# Side-chain substitutions in a nanobody modelled against an *Elizabethkingia* protein

A glutamate in a loop of the target was the most distinctive residue of the site examined here, an acidic side chain beside a stretch of largely hydrophobic strands. The target was a T9SS sorting signal type C domain-containing protein from *Elizabethkingia*, possibly represented by just one domain, and the binder was a nanobody of 123 residues. All structures and binding outcomes were predicted in silico, and none was measured.

Target sequence: MTPIGNYYVNLQVSDPRFKLKSVTIYAIIGKPIIKLDNINLSMVKLPTEQLKPGKYLIKYTLSNNINQVMQLIRE

Starting nanobody sequence: QVQLQESGGGLVQAGGSLRLSCAASGQTSSIKSMGWFRQAPGKEREFVALINLEEGITYYADSVQGRFTISRDNAETTVYLQMNSLKPEDTAVYYCAASRNPYRVLARYMDYWGQGTQVTVSS

Structure prediction before any mutation:
């Protein structure tokens, strides 16, 4: 039986002018863990089941090629 | 019932390239993601790359990002893994896998597995 919840997190771009292109999940110390490419959506489900509890950085690239960073805390 | 058949493995020099293919047959409409895992001797099977067949989103492990590219044909029943800049540590049996759930990247959550194809990268 697959556990419900906590195996993905939604990442959504609130500005309707832009979509996600790619996302990279990093450990807080900067080590990359997984990259998502070819998104072309305003929201994507990030696979988080392999992440142990801790702090992570989410770097994402928007359709205008601007990079953004946010923090994710996994319990 | 789904069957997965890998091809394209072999022996290659470090720095070289290989292209793996995985053809799915049977009730393929139930598949939501397809991709590749690998297992080196004495190690656990590890995630390499996956593609979401509905959205086209591709997922890569850090160890292969920038060197490997996963793609699919227009019919979405065959996926490919283009492996460039190969290193000896890429040596492993590569397994095609498929899932009815597009958001799972751990081996234990894959629903279907191929038989594996050996990739050996000489130093």
């Amino acid at each position: 039986m697959t556990p419900i919840g906590n195996y993905y997190v939604n990442l959504q771009v609130s500005d309707p002018r832009f979509k996600l292109k790619s996302v990279t999940i990093y450990a807080i110390i900067g080590k990359p863990i997984i990259k998502l490419d070819n998104i072309n959506l305003s929201m994507v489900k990030l696979p988080t089941e392999q992440l142990k509890p801790g702090k992570y950085l989410i770097k994402y690239t928007l359709s205008n090629n601007i990079n953004q960073v946010m923090q994710l805390i996994r319990e | 019932q789904v069957q997965l058949q890998e091809s394209g493995g072999g022996l290659v020099q470090a720095g070289g390239s290989l292209r793996l293919s995985c053809a799915a047959s049977g009730q393929t409409s139930s598949i939501k993601s397809m991709g590749w895992f690998r297992q080196a001797p004495g190690k656990e099977r590890e995630f390499v790359a996956l593609i979401n067949l509905e959205e086209g989103i591709t997922y890569y492990a850090d160890s292969v990002q920038g060197r490997f590219t996963i793609s699919r044909d227009n019919a979405e029943t065959t996926v490919y893994l283009q492996m460039n800049s190969l290193k000896p540590e890429d040596t492993a049996v590569y397994y095609c896998a498929a899932s009815r759930n597009p958001y799972r990247v751990l081996a234990r959550y894959m629903d279907y597995w191929g038989q594996g194809t050996q990739v050996t990268v000489s130093s």

Residues are numbered sequentially along each chain, without an antibody numbering scheme. In the starting model, the nanobody's CDR3 loop gathered around that glutamate, Glu49, and also reached the target's Tyr7, Lys45, Pro47 and Gln50. CDR2 and the adjoining framework ran alongside target residues Pro32 to Leu41. Every substitution was made in the nanobody, and each variant was compared with its parent, the best design up to that point.

## Trial 1. Arg104→Asn

Arg104→Asn shifted predicted binding sharply downward. In the parent, this CDR3 arginine lay against the target's Tyr7 and formed a salt bridge with Glu49, whereas the variant could not be placed reliably on the target. Asparagine is shorter and neutral, so it probably lacked both the reach and the charge that this part of the site favored.

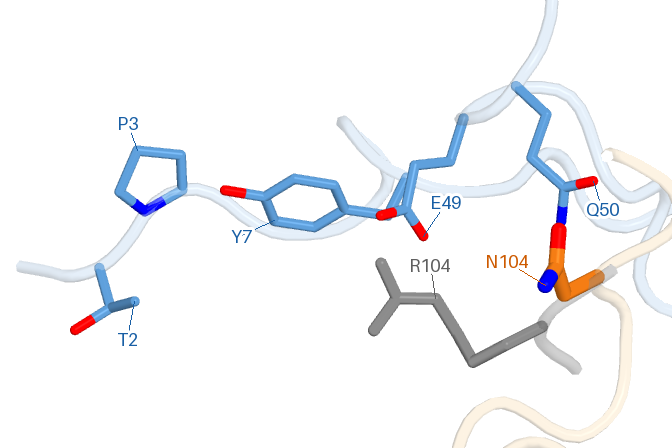
Arg104→Asn near target Tyr7, Glu49 and Gln50, with the old side chain in gray, the new one in orange and target residues in blue. The close-ups each come from a single predicted structure, whose polar contacts are dashed; the text counts only contacts that most of the models share.

## Trial 2. Gly56→Leu/Ile57→His/Arg104→Phe

The Gly56→Leu/Ile57→His/Arg104→Phe variant was expected to bind far more weakly than the parent. In CDR2, the backbone of Gly56 had hydrogen-bonded to the target's Asn38, and Ile57 had rested against Leu36 and Ile39. Phenylalanine could not reproduce the salt bridge from Arg104 to Glu49. No dependable complex emerged, and with both loops altered, the loss could not be assigned to any one substitution.

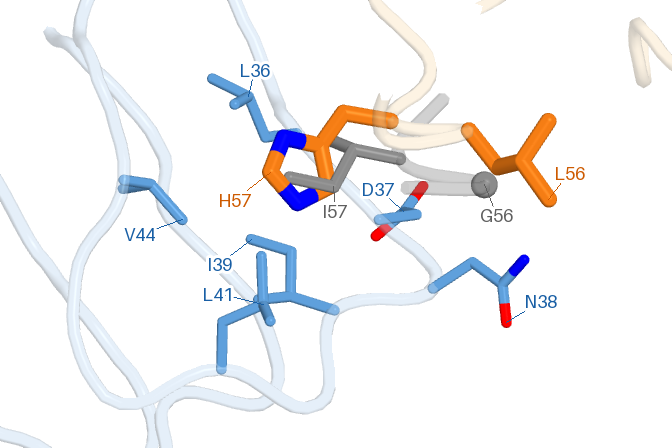
Gly56→Leu and Ile57→His beside target Leu36, Asn38, Ile39 and Leu41.

## Trial 3. Ile57→Pro

After Ile57→Pro, the nanobody's predicted hold on the target was much looser. Isoleucine had supplied a branched hydrocarbon surface to the target's Leu36 and Ile39, and the position of the proline variant was too uncertain for its contacts to be read. Proline has less reach and restricts the backbone, which may have disturbed the neighboring CDR2 hydrogen bonds to the target's Asp37 and Asn38.

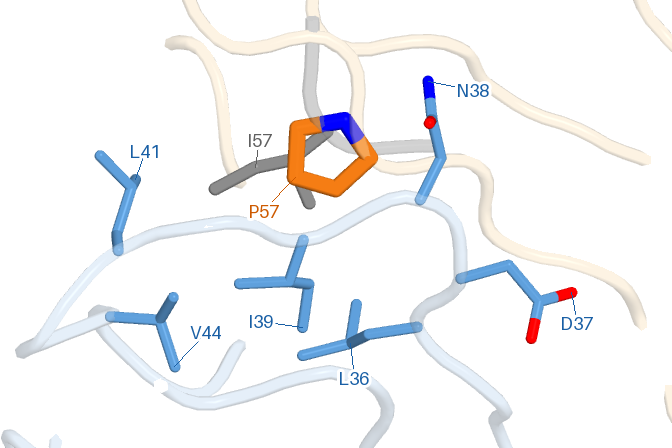
Ile57→Pro near target Leu36, Asp37, Asn38 and Ile39.

## Trial 4. Leu106→Ile

Following Leu106→Ile, the nanobody was predicted to bind more strongly, and this variant became the parent. Both isomers, at this CDR3 position, touched the target's Glu49 and Gln50. However, the backbone hydrogen bond from residue 106 to Glu49 disappeared, as did a contact between framework Tyr60 and the target's Asp37. Since contacts were only lost, they did not account for the gain.

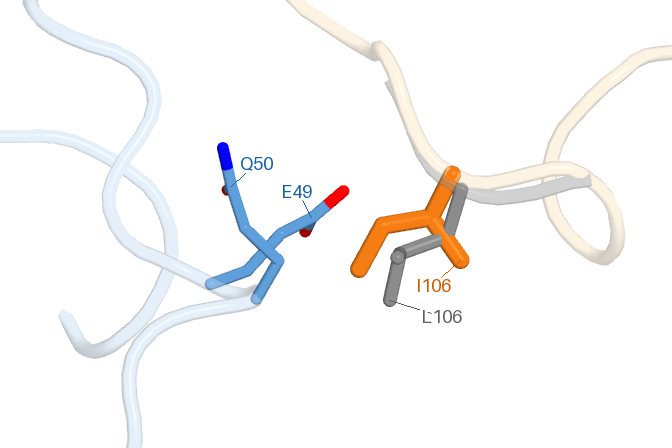
Leu106→Ile beside target Glu49 and Gln50.

## Trial 5. Ile57→Pro

Carrying Ile57→Pro, the new parent bound far less readily in the model. Ile57 had still been in contact with the target's Leu36 and Ile39, and its replacement again left the binding arrangement unresolved. Isoleucine at position 106 apparently did not compensate for this change in CDR2.

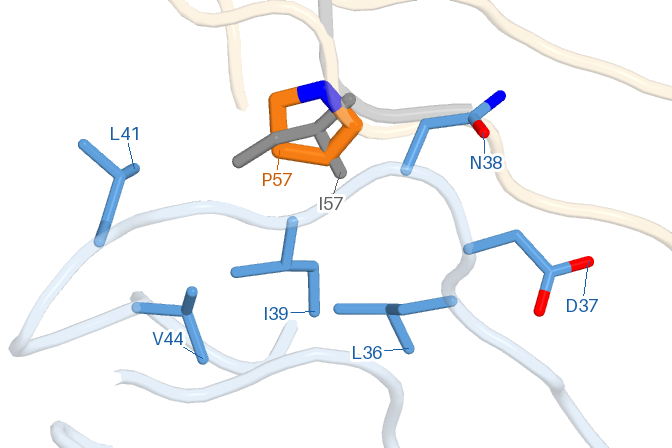
Ile57→Pro with target Leu36, Ile39 and Leu41.

## Trial 6. Tyr59→Phe

With Tyr59→Phe, predicted binding was worse. The CDR2 tyrosine had lain against the target's Leu36 and Pro47, and phenylalanine kept these contacts while adding Ile34. Removing a hydroxyl might have seemed well suited to such nonpolar surroundings, and the contacts left the decline unexplained. The hydroxyl may have helped to orient the ring or support the nanobody's own structure.

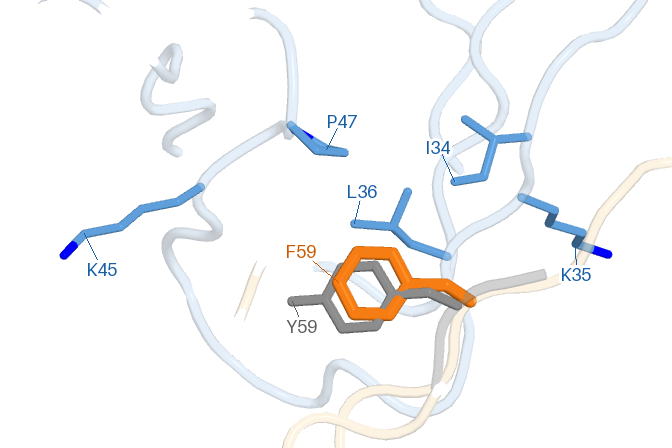
Tyr59→Phe among target Ile34, Leu36 and Pro47.

## Trial 7. Gly56→Arg

For Gly56→Arg, the computed direction of binding was steeply downward. The backbone hydrogen bond to the target's Asn38 survived, and the arginine side chain found no partner, so the contacts alone did not explain the loss. Glycine permits backbone angles that are costly for other residues, and this part of CDR2 may have depended on that freedom.

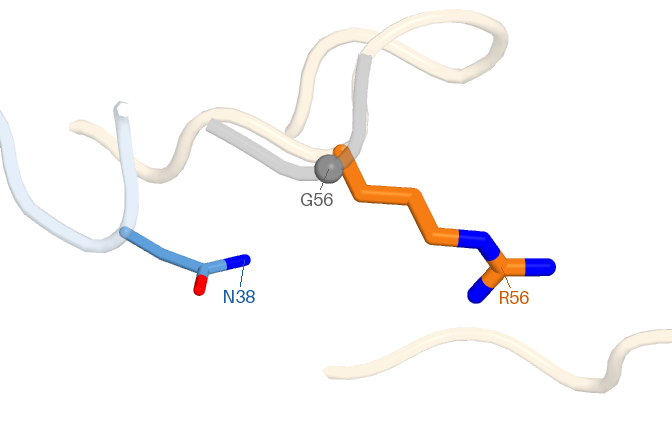
Gly56→Arg next to target Asn38.

## Trial 8. Ile57→Tyr

The Ile57→Tyr variant was expected to bind much less tightly than the parent. Where isoleucine had met the target's Leu36 and Ile39, tyrosine yielded no trustworthy model of the complex. Both a smaller and a larger replacement had now fared poorly, which suggested that this hydrophobic patch favored a particular aliphatic shape.

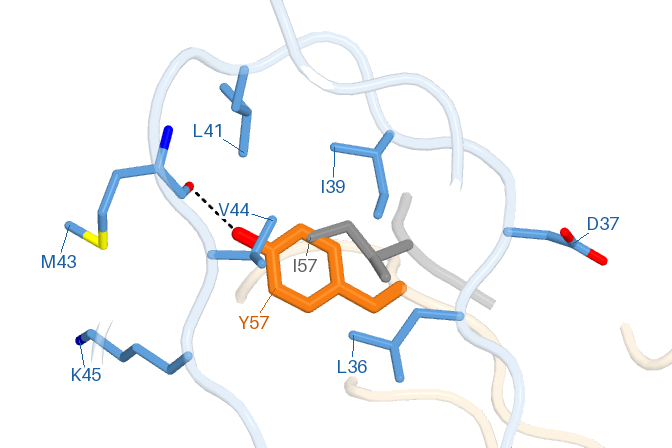
Ile57→Tyr near target Leu36, Ile39, Leu41 and Val44.

## Trial 9. Glu55→Asp

After Glu55→Asp, the modelled hold on the target was far weaker. The CDR2 glutamate had touched the target's Leu41, while the aspartate variant had no well-defined placement. The charge was unchanged, so the missing methylene may have mattered, either by reducing nonpolar contact with the leucine or by altering the loop's preferred shape. So modest a contact did not readily explain so large an effect.

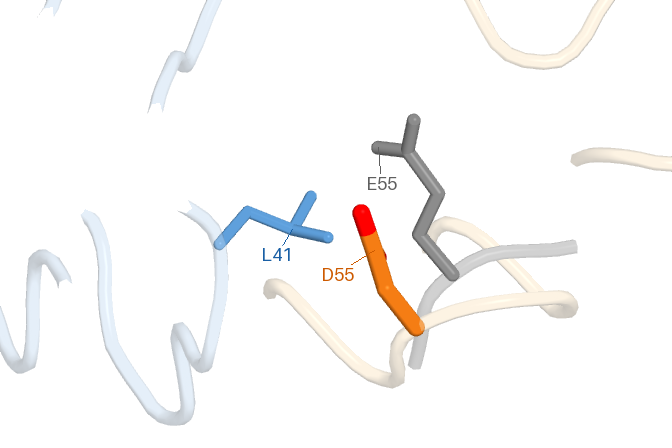
Glu55→Asp beside target Leu41.

## Trial 10. Tyr109→Arg

Following Tyr109→Arg, predicted binding was stronger, and the substitution was carried forward with Ile106. Tyrosine at this CDR3 position had simply rested against the target's Glu49, whereas arginine kept that contact and added a salt bridge. The nanobody's Arg108 also gained a salt bridge to Glu49, and its Val105 came into contact with the target's Gln50. Supplying positive charge around the acidic side chain was the likely source of the gain, perhaps helped by a closer seating of the loop.

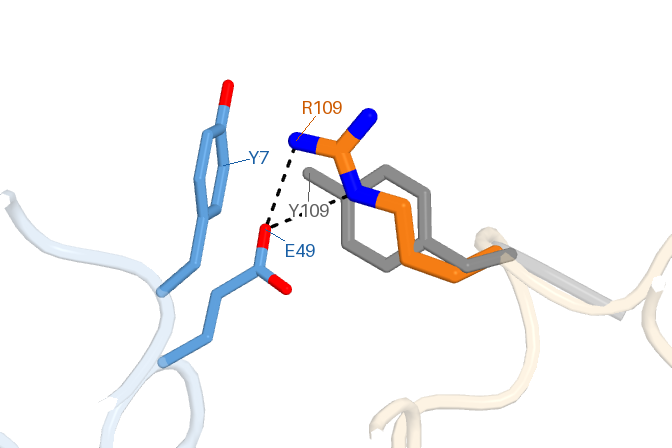
Tyr109→Arg near target Tyr7 and Glu49.

## Trial 11. Ile57→Pro

With Ile57→Pro introduced into the Arg109 parent, the nanobody was predicted to bind less readily. This time the decline was more moderate and the contacts could be read. Proline kept the contact with the target's Ile39 and touched Leu41, but lost Leu36. The added salt bridges in CDR3 may have helped hold the complex together, while the shift away from Leu36 suggested that proline covered the patch less well than isoleucine.

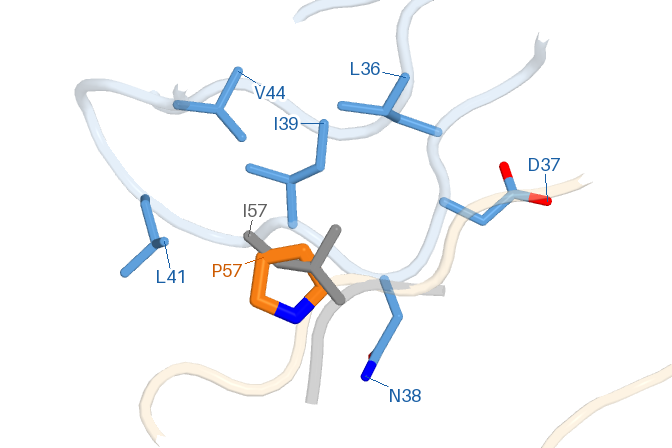
Ile57→Pro among target Leu36, Ile39 and Leu41.

## Trial 12. Ile106→Arg

Under Ile106→Arg, computed binding was worse. Like isoleucine, arginine touched the target's Glu49 and Gln50, and it also formed a salt bridge with Glu49. At the same time, the nanobody's Arg104 lost its own salt bridge to that residue. The carboxylate was probably well supplied with partners already, so that another arginine displaced an existing one and crowded like charges together.

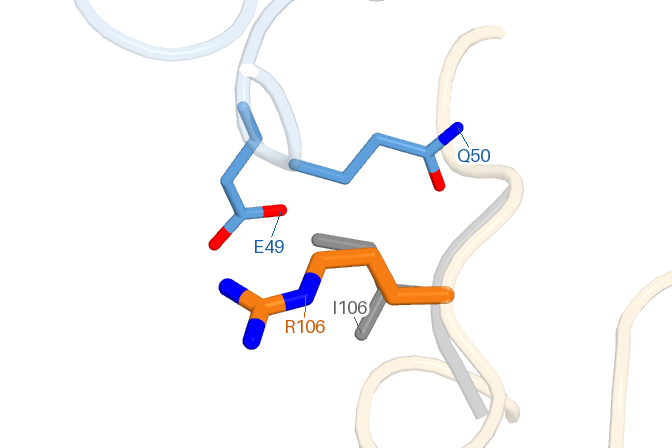
Ile106→Arg beside target Glu49 and Gln50.

## Trial 13. Gly56→Leu/Tyr103→Trp/Val105→Pro

Gly56→Leu/Tyr103→Trp/Val105→Pro sent predicted binding far downward, and the nanobody adopted a different orientation. Residue 56 exchanged its hydrogen bond with the target's Asn38 for a backbone pairing with Gln12 and contacts with Val13 and Ser14. In CDR3, residue 103 moved from the target's Lys45 to Gln71 and Ile73, while residue 105 left Ile34, Pro47 and Gln50 for Tyr7. These new contacts reflected the relocation of the whole binder, and no single substitution could be held responsible.

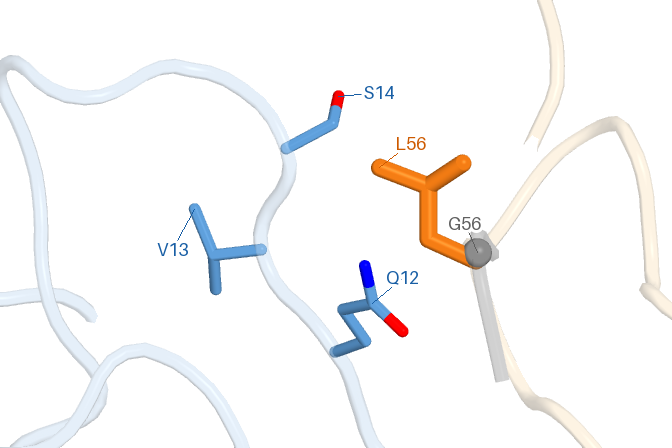
Gly56→Leu near target Gln12, Val13 and Ser14, with the parent superimposed on the variant's pose.

## Trial 14. Ile57→Thr/Thr58→Leu/Ile106→Phe

The Ile57→Thr/Thr58→Leu/Ile106→Phe variant was expected to bind far more weakly, and it could not be positioned with confidence. Threonine brought a polar group to the position facing the target's Leu36 and Ile39. Thr58 had bonded to the backbone of the target's Asp37 through both its main chain and its hydroxyl, and leucine has no such hydroxyl. Phenylalanine added bulk at the position facing Glu49 and Gln50. Any of these changes could have contributed.

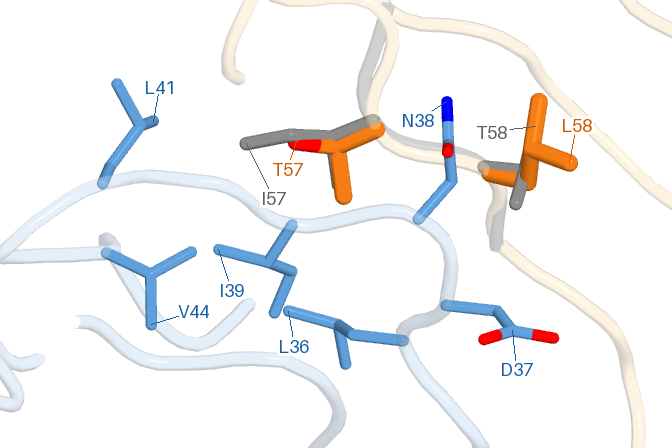
Ile57→Thr and Thr58→Leu near target Leu36, Asp37, Asn38 and Ile39.

## Trial 15. Ser30→Gly

After Ser30→Gly, the nanobody was predicted to hold the target about as tightly as before, and the parent was retained. Neither residue at this CDR1 position made a persistent contact with the target, which was consistent with a site engaged through CDR2, CDR3 and the framework.

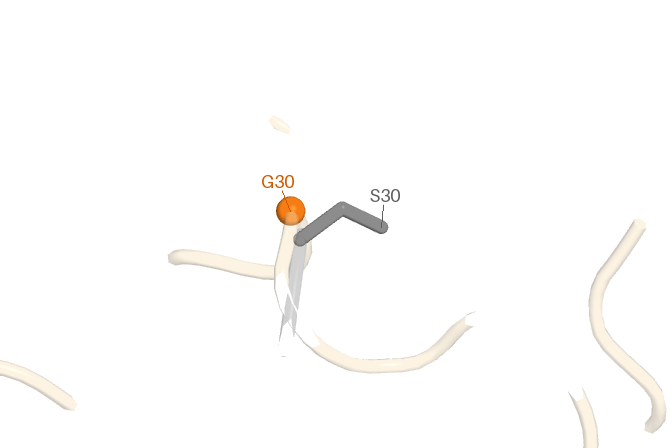
Ser30→Gly, with no target residue near enough to be drawn.

## Trial 16. Asn101→Glu/Tyr103→Phe/Ile106→Leu

Following Asn101→Glu/Tyr103→Phe/Ile106→Leu, modelled binding was stronger, and this variant became the parent. All three positions lay in CDR3. Residue 101 had no lasting target contact before or after, and the restored Leu106 met the target's Glu49 and Gln50 as isoleucine had. The clearest change was at residue 103, where tyrosine had touched only the target's Lys45 and phenylalanine also reached Tyr7 and Tyr8. A less polar ring may have settled better among these side chains, although its contribution was not isolated.

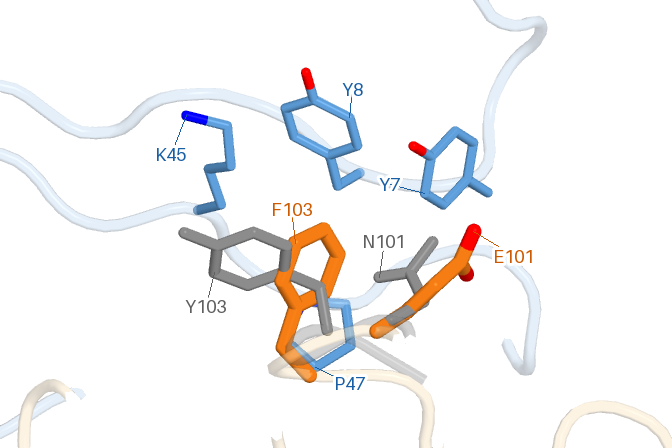
Asn101→Glu and Tyr103→Phe with target Tyr7, Tyr8, Lys45 and Pro47.

## Trial 17. Ile57→His/Tyr59→Leu/Arg109→His

Bearing Ile57→His/Tyr59→Leu/Arg109→His, the nanobody was predicted to bind far less readily, and its placement was uncertain. The variant replaced the aliphatic partner of the target's Leu36 and Ile39 and the aromatic ring over Leu36 and Pro47. Histidine at position 109, shorter than arginine and mostly uncharged at neutral pH, was also unlikely to sustain the salt bridge to Glu49. The individual effects could not be separated.

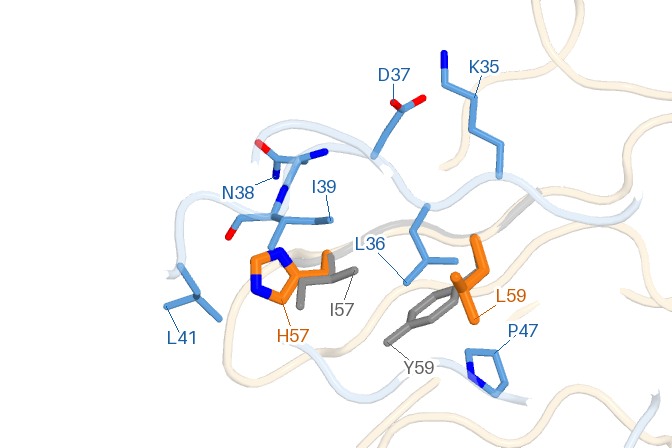
Ile57→His and Tyr59→Leu near target Leu36, Ile39 and Pro47, with the variant superimposed on the parent's pose.

## Trial 18. Val105→Tyr

Under Val105→Tyr, predicted binding was much worse. The CDR3 valine had sat among the target's Ile34, Pro47 and Gln50, and no reliable complex was obtained with tyrosine. A space suited to a compact branched side chain probably could not accept the ring without displacing the loop, whose neighboring residues engaged Glu49.

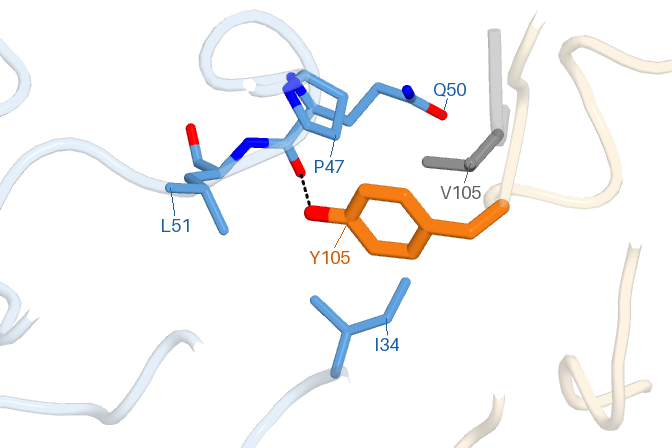
Val105→Tyr among target Ile34, Pro47, Gln50 and Leu51.

## Trial 19. Ile57→Asn

Ile57→Asn moved computed binding strongly downward and left the nanobody without a settled position. Asparagine is close to isoleucine in size, but its polar amide would be a poor partner for the target's Leu36 and Ile39. Together with the proline and tyrosine results, this suggested that both shape and hydrophobicity mattered at position 57.

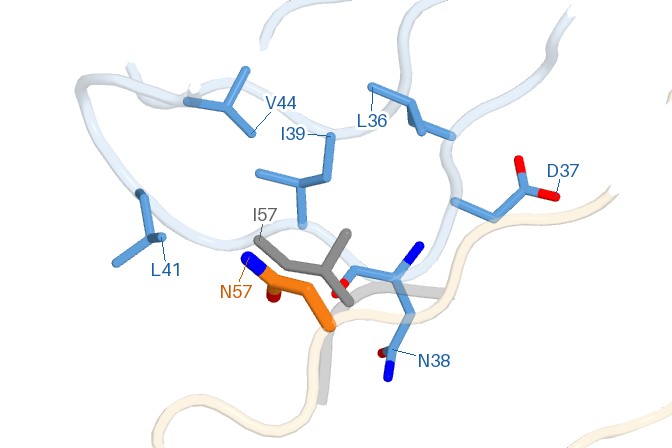
Ile57→Asn near target Leu36, Asn38, Ile39 and Leu41.

## The resulting design

The best design was that of trial 16, which was predicted to bind far better than the starting nanobody and had a confidently modelled interface. It differed from the start by Asn101→Glu/Tyr103→Phe/Tyr109→Arg, all in CDR3, since position 106 had returned to leucine.

Final nanobody sequence: QVQLQESGGGLVQAGGSLRLSCAASGQTSSIKSMGWFRQAPGKEREFVALINLEEGITYYADSVQGRFTISRDNAETTVYLQMNSLKPEDTAVYYCAASREPFRVLARRMDYWGQGTQVTVSS

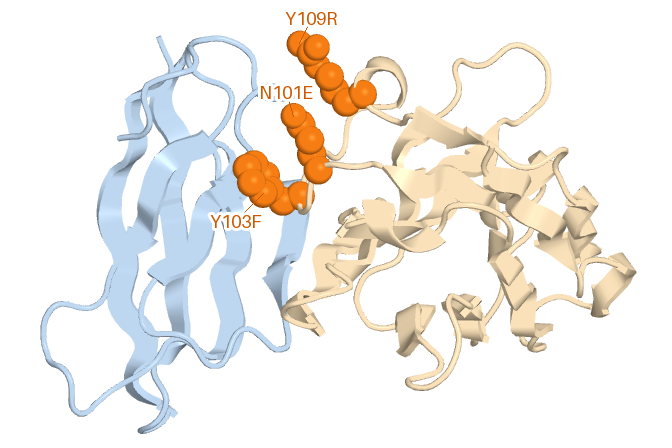
The final complex, with the target in pale blue, the nanobody in pale orange and the side chains that differ from the start as orange spheres.

## What the target favored in a binder

Along the target's Pro32 to Ile39 segment, the predictions favored keeping the original nanobody residues. Thr58, Tyr60 and Asp62 paired through their backbones with the target's Asp37, Lys35 and Ile33, while framework Phe47 and Gln65 touched Ile34 and Lys35. The target's Leu36, Ile39 and Pro47 were best served by branched, aliphatic Ile57 and aromatic Tyr59 with its hydroxyl intact. Glycine was preferred at position 56, and glutamate over aspartate at 55, although the Glu55 contact did not persist in the final model.

In CDR3, the predictions favored arginines at positions 104 and 109 to pair with the target's Glu49, a compact valine at 105, and leucine or isoleucine at 106. Phenylalanine at 103 suited the target's Tyr7, Tyr8 and Lys45, though it was tested only in combination. The changes to avoid, according to the models, were proline, polar or aromatic residues at 57, large side chains at 56 or 105, loss of the charge at 104, and a further arginine at 106 competing for Glu49.